An arginine projects from a helix in the middle of this mostly helical site, on a TusA-related sulfurtransferase from Gammaproteobacteria. The binder is an antibody Fv. All structures and outcomes described here are model predictions, plausible but unconfirmed by measurement.

Target sequence: MQHTPTETEITELLDASGLSCPLPLLKAKQALSQMAPGEVLKVIATDAGSVRDFRVYVDNSDHEMVDSFTEGECYIHIIRRGKVMQKGSKSLNA

Starting Fv: VH: QVQLQQSGAELMKPGASVKISCKATGYTFTSDYMEWVKQRPGHGLEWIGEIDPEKGITHYNEKFKGKATFTADKSSNTAYMQLSSLTSEDSAVYYCARLVVKKYSLSFYWGQGTSVTVSS VL: DIKMTQSPSSMYASLGERVTITCKASQDVLGLLNWFQQKPGKSPKTLIYRADSLEDGVPSRFSGSGSGQDYSLTISSLEYEDMGIYYCLQLVSSPQTFGSGTKLEIK

Co-folded model of the target and the binder:
């Protein structure tokens, strides 16, 4: 299978293929907690529900969704580790 | 101001189909998910599923596959849910709801509800 | 599916009392949990999003807390207008699931 090239250098790979939601997301959160800010996680998932789940999670965190795309039967999520692992409260003070 | 205006109450016969509309104003219709929720009289809330209005992609609660069908019309900023093969178990209030998905927001804004009553 | 166990199912409380309602998830929901209030004959209204973020226009006596699998909604000083049914909703994983509700009555 071909994947869409990314310009971002991947620091860590999480193969969550074959796992049902919410497991791909929970494992990604654990992996991100072990990474330094600015490092990049690539997640490979096969459950279609992961697409919405990852969008919701990343948008409600300090992380950045660098890229998200389908490659064959896989859903690929490229996430840059933010500075804070806990969910941010910054939108409450804006 | 975000508003979700749903179509009016429906009194239906068993075996019929009904289509509930949900017109969105006050935000970019295609930027957020539209959720559908069932509430039976005296019961709690049950998620039916959702649609991404930009792409038309739907996700259904397994319990409602074959029962509910979602569509969205970008030109009128209106989402629709069709319920087929109605039975008395389908008598409920049905809500559409906007799920805001943006940085640090997960707000959930409800329509006013549409009552569906199925009786012979 | 993630099961949301909400407690208590109903309660009576006096004006001015501190009220706490809890939701326990069968799996980690990562703080992606909202709280709603539904008054009789009305649609639900969002009180708290993302576990502890107060929705605009909601009185400051409402607060949310929790992480992982355990979440709480607190009303610091109960007012008459707070009567209704309270629900939690997890938004971490499809199918999204609600708690069974807590009916709050004032004695």
């Amino acid at each position: 299978m071909q994947h869409t090239p990314t310009e971002t250098e991947i620091t860590e790979l999480l193969d969550a293929s074959g796992l049902s939601c919410p497991l791909p997301l929970l494992k990604a959160k654990q992996a991100l907690s072990q990474m330094a800010p600015g490092e990049v996680l690539k997640v490979i998932a096969t459950d279609a529900g992961s697409v919405r789940d990852f969008r919701v999670y990343v948008d409600n965190s300090d992380h950045e969704m660098v890229d998200s795309f389908t490659e064959g039967e896989c859903y690929i999520h490229i996430i840059r580790r933010g500075k804070v692992m806990q969910k941010g409260s910054k939108s409450l003070n804006a | 101001q975000v508003q979700l205006q749903q179509s009016g109450a429906e009194l239906m016969k068993p075996g019929a189909s009904v289509k509930i509309s949900c017109k969105a104003t006050g935000y970019t219709f295609t930027s957020d998910y539209m959720e559908w929720v069932k509430q039976r009289p005296g019961h709690g809330l049950e998620w039916i599923g959702e649609i991404d209005p930009e792409k038309g992609i739907t996700h259904y609660n397994e319990k409602f596959k074959g029962k509910a069908t979602f569509t969205a019309d970008k030109s009128s900023n209106t989402a629709y849910m069709q319920l087929s093969s109605l039975t008395s178990e389908d008598s409920a209030v049905y809500y559409c709801a906007r799920l805001v998905v943006k940085k640090y927001s997960l707000s959930f804004y409800w329509g006013q509800g549409t009552s569906v009553t199925v009786s012979s | 599916d993630i099961k949301m166990t909400q407690s208590p199912s109903s309660m009576y409380a006096s004006l001015g009392e501190r009220v706490t309602i809890t939701c326990k998830a069968s799996q980690d929901v990562l703080g992606l949990l909202n709280w709603f209030q539904q008054k009789p004959g009305k649609s639900p209204k969002t009180l708290i999003y993302r576990a502890d973020s107060l929705e605009d226009g909601v009185p400051s006596r409402f607060s949310g807390s929790g992480s992982g699998q355990d979440y709480s909604l607190t009303i610091s000083s109960l007012e008459y207008e707070d009567m209704g049914i309270y629900y939690c909703l997890q938004l971490v994983s499809s199918p999204q699931t609600f708690g069974s509700g807590t009916k709050l009555e004032i004695k």

Numbering runs sequentially along each chain, not by an antibody scheme. Binder residues are marked HC (heavy chain) or LC (light chain), and unmarked residues belong to the target.

In the starting design, which is the current lead at the outset, the central arginine, R52, forms a salt bridge with HC E50 and lies against HC Y33 and LC Q96. The HC CDR3 loop runs along R55 to H63, with HC K103 and HC Y104 hydrogen-bonding to the target backbone. The LC loops reach P22, K29, Y57 and N60.

Design 1, HC Y104→F/HC L106→G/LC R50→H/LC A51→S, is expected to be a much weaker binder. The model cannot place it reliably, so the cause is uncertain. Phenylalanine lacks the hydroxyl that can bond to the S61 backbone, glycine has no side chain to cover V56, and histidine may fall short of N60.

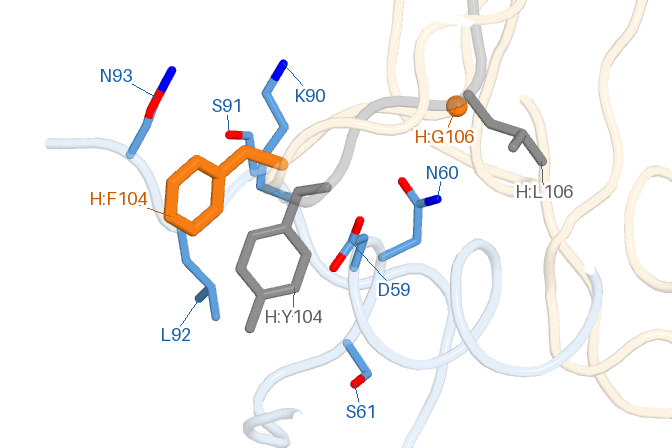
HC Y104→F/HC L106→G near target D59, N60 and S61, with old side chains gray, new ones orange and target residues blue. In every panel, a dashed line is a polar contact in that particular model; only those that persist from model to model count as bonds in the text.

With LC Y49→F/LC R50→N/LC S93→Y, design 2 leaves the modelled interface about as good as before. LC Y93 extends the serine's P22 contact to L25, L26 and K29, and hydrogen-bonds to K29. However, LC N50 loses N60, and HC K103 gives up its backbone bonds as the pose shifts. Gains and losses plausibly cancel, and the current lead stays.

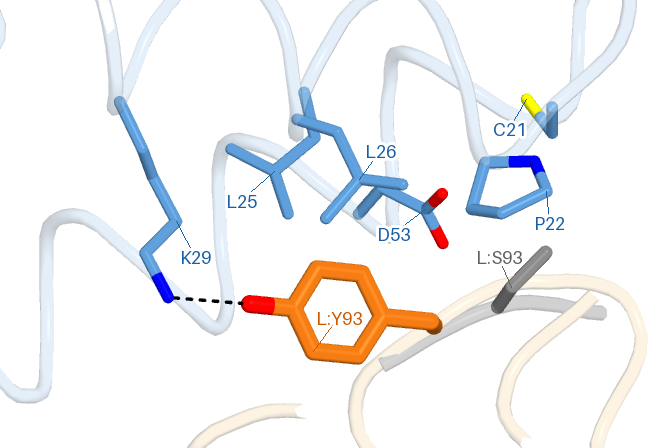
LC S93→Y beside target P22, L25, L26 and K29.

Design 3 carries LC L32→P/LC S93→P/LC Q96→E, and the modelled interface improves. LC E96 adds a salt bridge to R52, which the neutral glutamine could not form. LC P32 meets V56 as well as N60, and LC P93 stays against P22. The pose shifts, bringing LC V92 onto D53 and V56 while loosening the contacts of LC L30 with Y57 and LC R50 with N60. The charge pair is an appealing explanation, though it is not tested alone. All three mutations pass into the current lead.

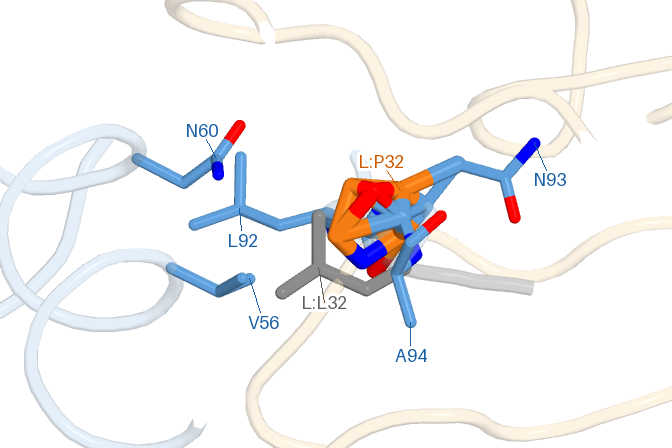
LC L32→P near target V56 and N60, with the old binder laid onto the new pose.

Design 4, HC Y104→A/LC G31→N/LC V92→I, is expected to be a weaker binder than this new lead. HC Y104 now lies against N60 and K87, whereas the small alanine reaches only N60. LC I92 keeps the valine's partners, and LC N31 finds none. In the shifted pose, HC V101 also loses its backbone bond to R55.

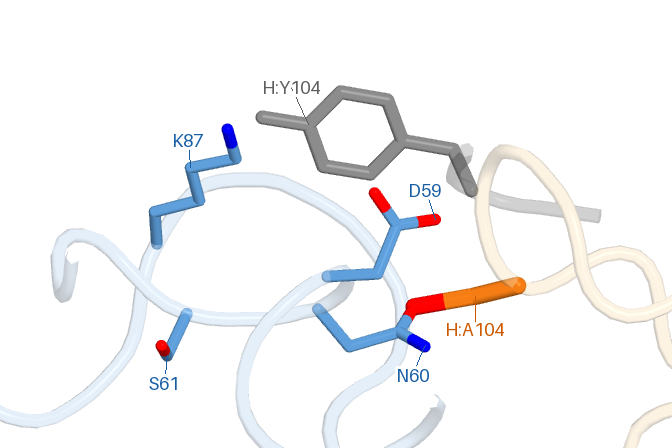
HC Y104→A near target D59, N60 and K87.

The modelled interface deteriorates in design 5, HC Y104→D/LC G31→M/LC L33→I. Aspartate only grazes D59 and K87, suggesting that a short acid is a poor substitute for the ring. LC M31 gains contact with V56 and N60, but LC P32 loses N60, and the pose moves HC K103 close to the similarly positive K87.

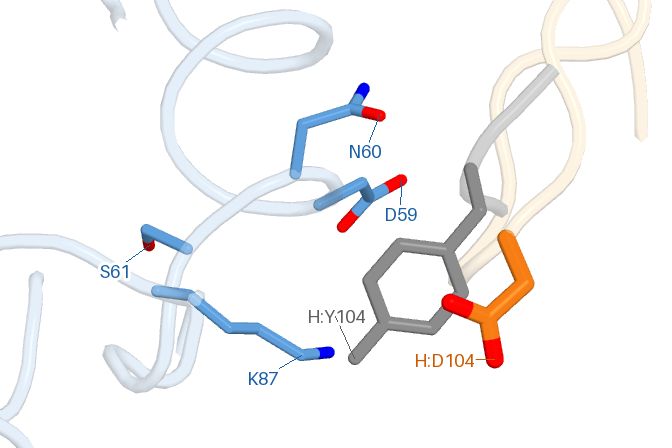
HC Y104→D near target D59, N60 and K87.

Design 6 combines HC Y33→D/HC E50→D/LC V92→K and is expected to be a far weaker binder, with no dependable pose. Although acids can pair with arginine, these mutations strip the ring from beside R52 and shorten one of its salt-bridge partners. The lysine also puts a charge where valine covered hydrophobic V56.

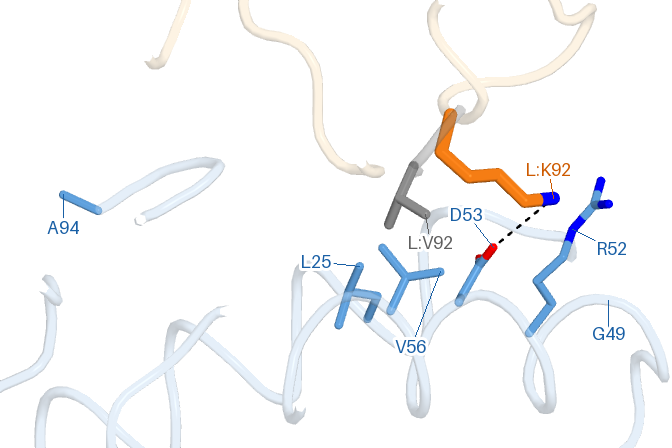
LC V92→K near target R52, D53 and V56.

For design 7, HC L106→R/LC V29→I/LC L33→A/LC A51→V, the modelled interface deteriorates sharply and its geometry is uncertain. Only HC L106 had a steady contact, with V56, which arginine probably suits poorly. The other mutations could disturb the support of the LC loops.

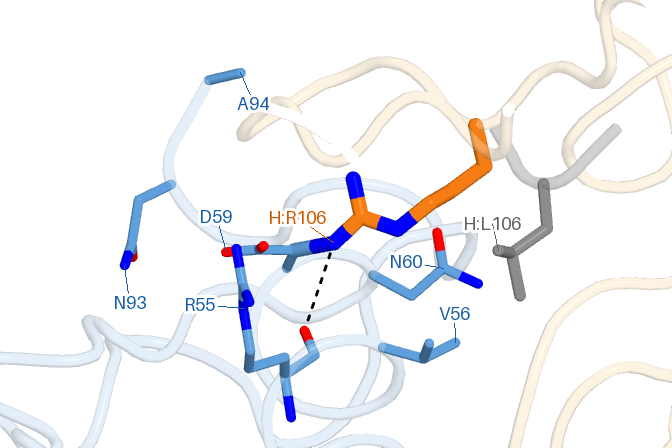
HC L106→R near target R55, V56 and D59.

Design 8, HC S105→T/LC L30→F/LC G31→N/LC E96→Q, is expected to be a weaker binder. LC Q96 offers R52 a hydrogen bond in place of the salt bridge. LC F30 trades K29 for L26, and LC N31 meets V56 and N60, while HC Y104 slips off N60. The result fits a preference for an acid at LC 96, without isolating it.

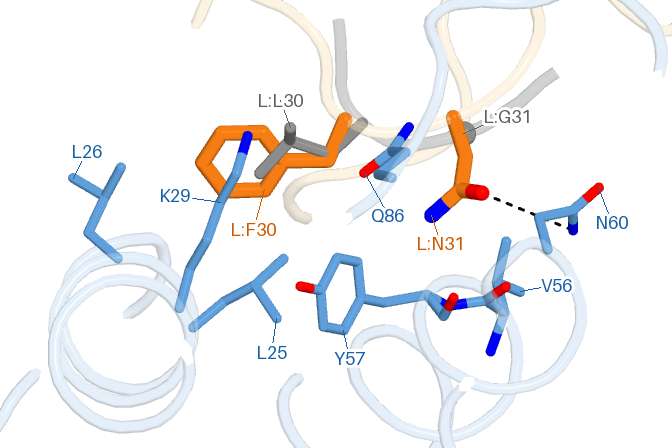
LC L30→F/LC G31→N near target L25, L26, K29, V56 and N60.

HC V101→Y/LC P32→Y/LC R50→Y gives design 9, whose modelled interface deteriorates greatly. HC Y101 still bonds to R55 but no longer rests against it. LC Y32 keeps V56 and N60, LC Y50 bonds to Q86, and the shifted pose pairs LC D28 with K29. These contacts do not explain so large a drop.

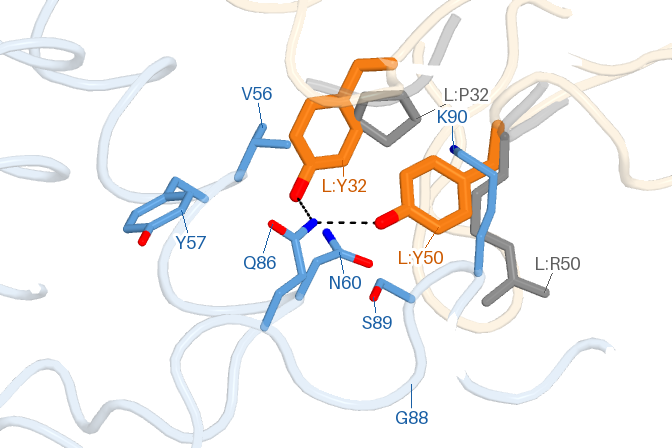
LC P32→Y/LC R50→Y near target V56, N60 and Q86, with the old binder laid onto the new pose.

Design 10 introduces HC V101→W/LC N34→Q/LC L91→I and is expected to be a weaker binder. Tryptophan covers R52 as well as R55 and V56, but the valine's backbone bond to R55 disappears as the pose shifts. LC I91 preserves a backbone bond to R52. Together with design 9, this hints that HC 101 accommodates large rings poorly.

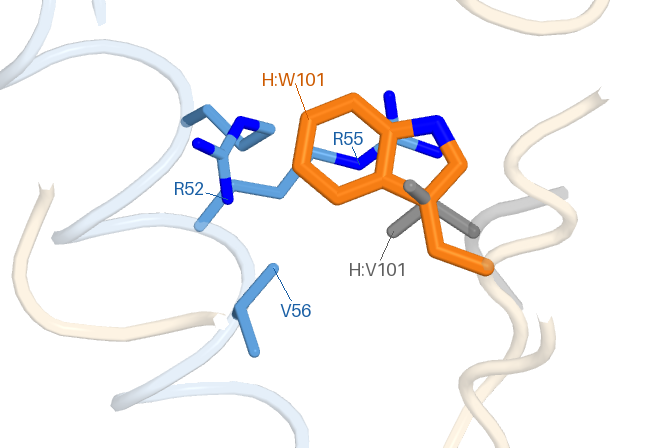
HC V101→W among target R52, R55 and V56.

In design 11, LC G31→N/LC P93→S/LC E96→Q, the modelled interface deteriorates severely, and no clear binding mode emerges. Two mutations undo parts of design 3, removing the proline beside P22 and a charged partner of R52. Design 8 shares the asparagine and glutamine and suffers less, so the proline may help, perhaps by stiffening its loop.

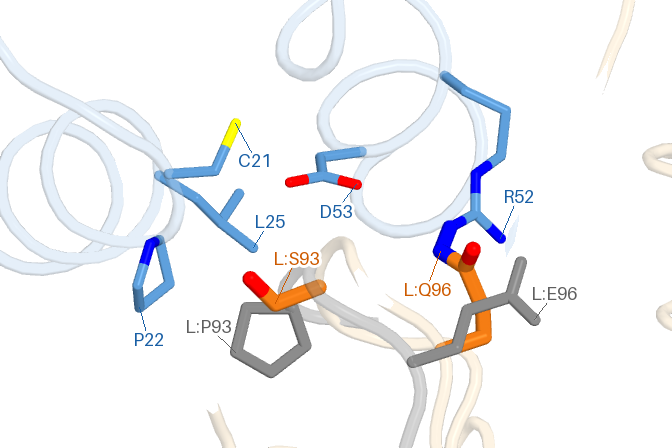
LC P93→S/LC E96→Q near target P22, R52 and D53.

Design 12, HC Y104→N/LC G31→A/LC P32→A/LC R50→M, is expected to be a much weaker binder. HC N104 makes a backbone bond to N60, but the ring's contacts with N60 and K87 are gone. LC A32 reaches neither V56 nor N60, and LC M50 only brushes N60. Thinner cover around N60 is a likely cause, despite a new salt bridge between LC D28 and K29.

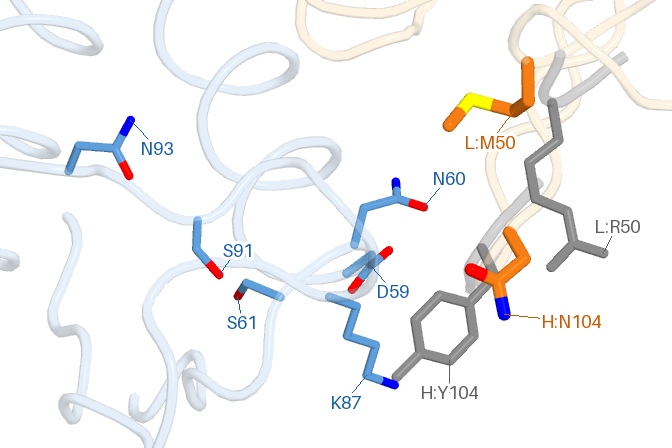
HC Y104→N/LC R50→M near target D59, N60 and K87.

With HC T30→N/HC E50→A/LC P32→L/LC V92→L in design 13, the modelled interface improves greatly. LC L92 reaches beyond D53 and V56 to L25 and Y57, so the longer hydrophobic side chain spans two helices. HC A50 gives up the salt bridge to R52, but HC E35 forms one instead as the pose shifts. HC S31 gains a backbone bond to R55, and HC I57 meets A48. LC L32 keeps N60, HC L106 leaves V56, and HC N30 makes no steady contact. The credit cannot be divided, and all four mutations join the current lead.

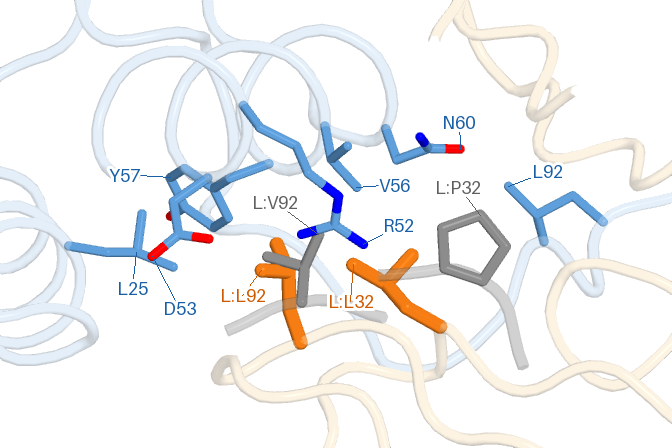
LC V92→L/LC P32→L near target L25, D53, V56, Y57 and N60.

Design 14, HC Y33→E/HC K102→R/LC R50→Y/LC E96→Y, is expected to be a far weaker binder than design 13, and its placement is unresolved. It removes both the HC Y33 ring and the LC E96 charge from their positions beside R52. It also replaces LC R50, which hydrogen-bonds to N60 in the current lead. Any of these losses could matter.

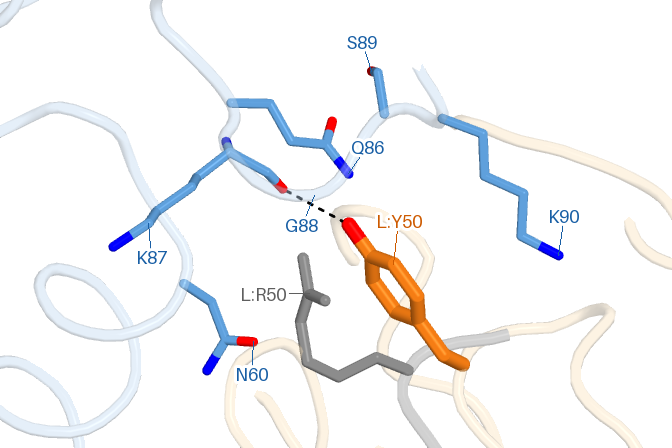
LC R50→Y near target N60, Q86 and K87.

Design 15 makes the mutations LC G31→D/LC E55→A/LC L92→V, and the modelled interface deteriorates. Valine retains D53 and V56 but loses L25 and Y57, supporting the value of leucine's reach. LC D31 gains salt bridges to K87 and K90, yet LC R50 ends up near the positive K87, and contacts with C21, L26 and A48 lapse.

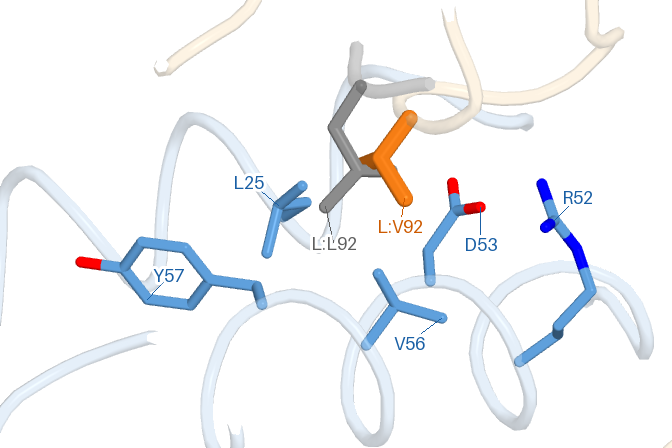
LC L92→V among target L25, D53, V56 and Y57.

A much weaker binder is expected from design 16, HC S31→V/HC D32→E/HC Y104→D/LC L32→R, which yields no trustworthy pose. In the current lead, HC Y104 bonds to the backbones of D59 and S61 and lies along N60 and S61. Aspartate lacks that reach and brings negative charge near D59, while arginine replaces the leucine against N60.

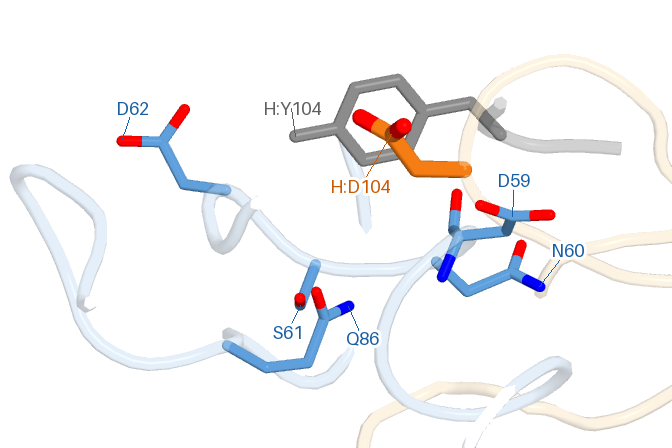
HC Y104→D near target D59, N60 and S61, with the variant laid onto the earlier pose.

Design 17, HC D32→Y/HC L99→F/LC L30→N/LC P93→M, makes the modelled interface deteriorate steeply, leaving the pose in doubt. Polar asparagine replaces a leucine lying against K29 and Y57, and flexible methionine replaces the proline on P22 and L26. The new HC rings may also crowd positions that only skimmed R52, R55 and V56.

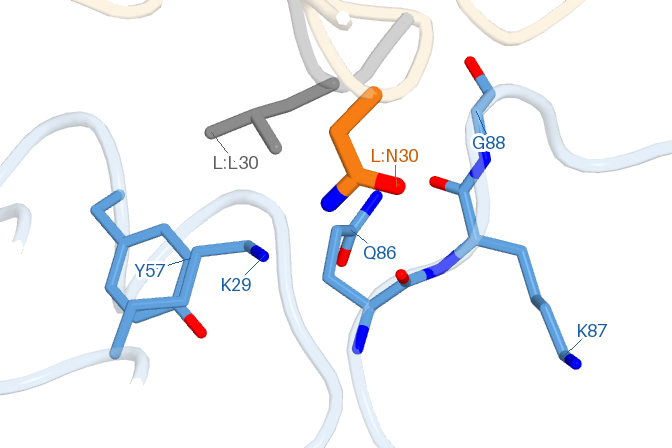
LC L30→N near target K29 and Y57, with the variant laid onto the earlier pose.

Design 13 is the best overall and is expected to be a much stronger binder than the start, with a confidently modelled interface. Its net mutations are HC T30→N/HC E50→A/LC V92→L/LC S93→P/LC Q96→E, since LC 32 has returned to leucine.

Final Fv: VH: QVQLQQSGAELMKPGASVKISCKATGYTFNSDYMEWVKQRPGHGLEWIGAIDPEKGITHYNEKFKGKATFTADKSSNTAYMQLSSLTSEDSAVYYCARLVVKKYSLSFYWGQGTSVTVSS VL: DIKMTQSPSSMYASLGERVTITCKASQDVLGLLNWFQQKPGKSPKTLIYRADSLEDGVPSRFSGSGSGQDYSLTISSLEYEDMGIYYCLQLLPSPETFGSGTKLEIK

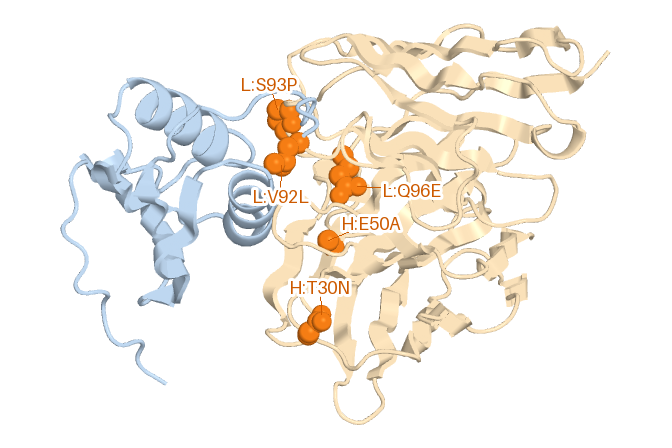
The final complex, with the target pale blue, the binder pale orange and side chains that differ from the start as orange spheres.

The predictions favor enclosing R52 with acids and rings: HC E35 and LC E96 provide salt bridges, while HC Y33, HC W47 and HC H59 lie against the arginine. The placement of the acids appears to matter more than keeping HC E50. On the neighboring hydrophobic surface, they favor leucine at LC 92 to span L25, V56 and Y57, leucine at LC 30 against K29 and Y57, and proline at LC 93 against P22 and L26.

From R55 to H63, the predictions favor a compact valine at HC 101, with HC K103 and HC Y104 bonding to the target backbone and LC L32 and LC R50 flanking N60. Every design that replaces HC Y33 or HC Y104 is expected to be a weaker binder, as are those that remove the acid at LC 96, enlarge HC 101 to a ring, or put a charge at LC 92. These are the changes to avoid, bearing in mind that each is seen only alongside other mutations.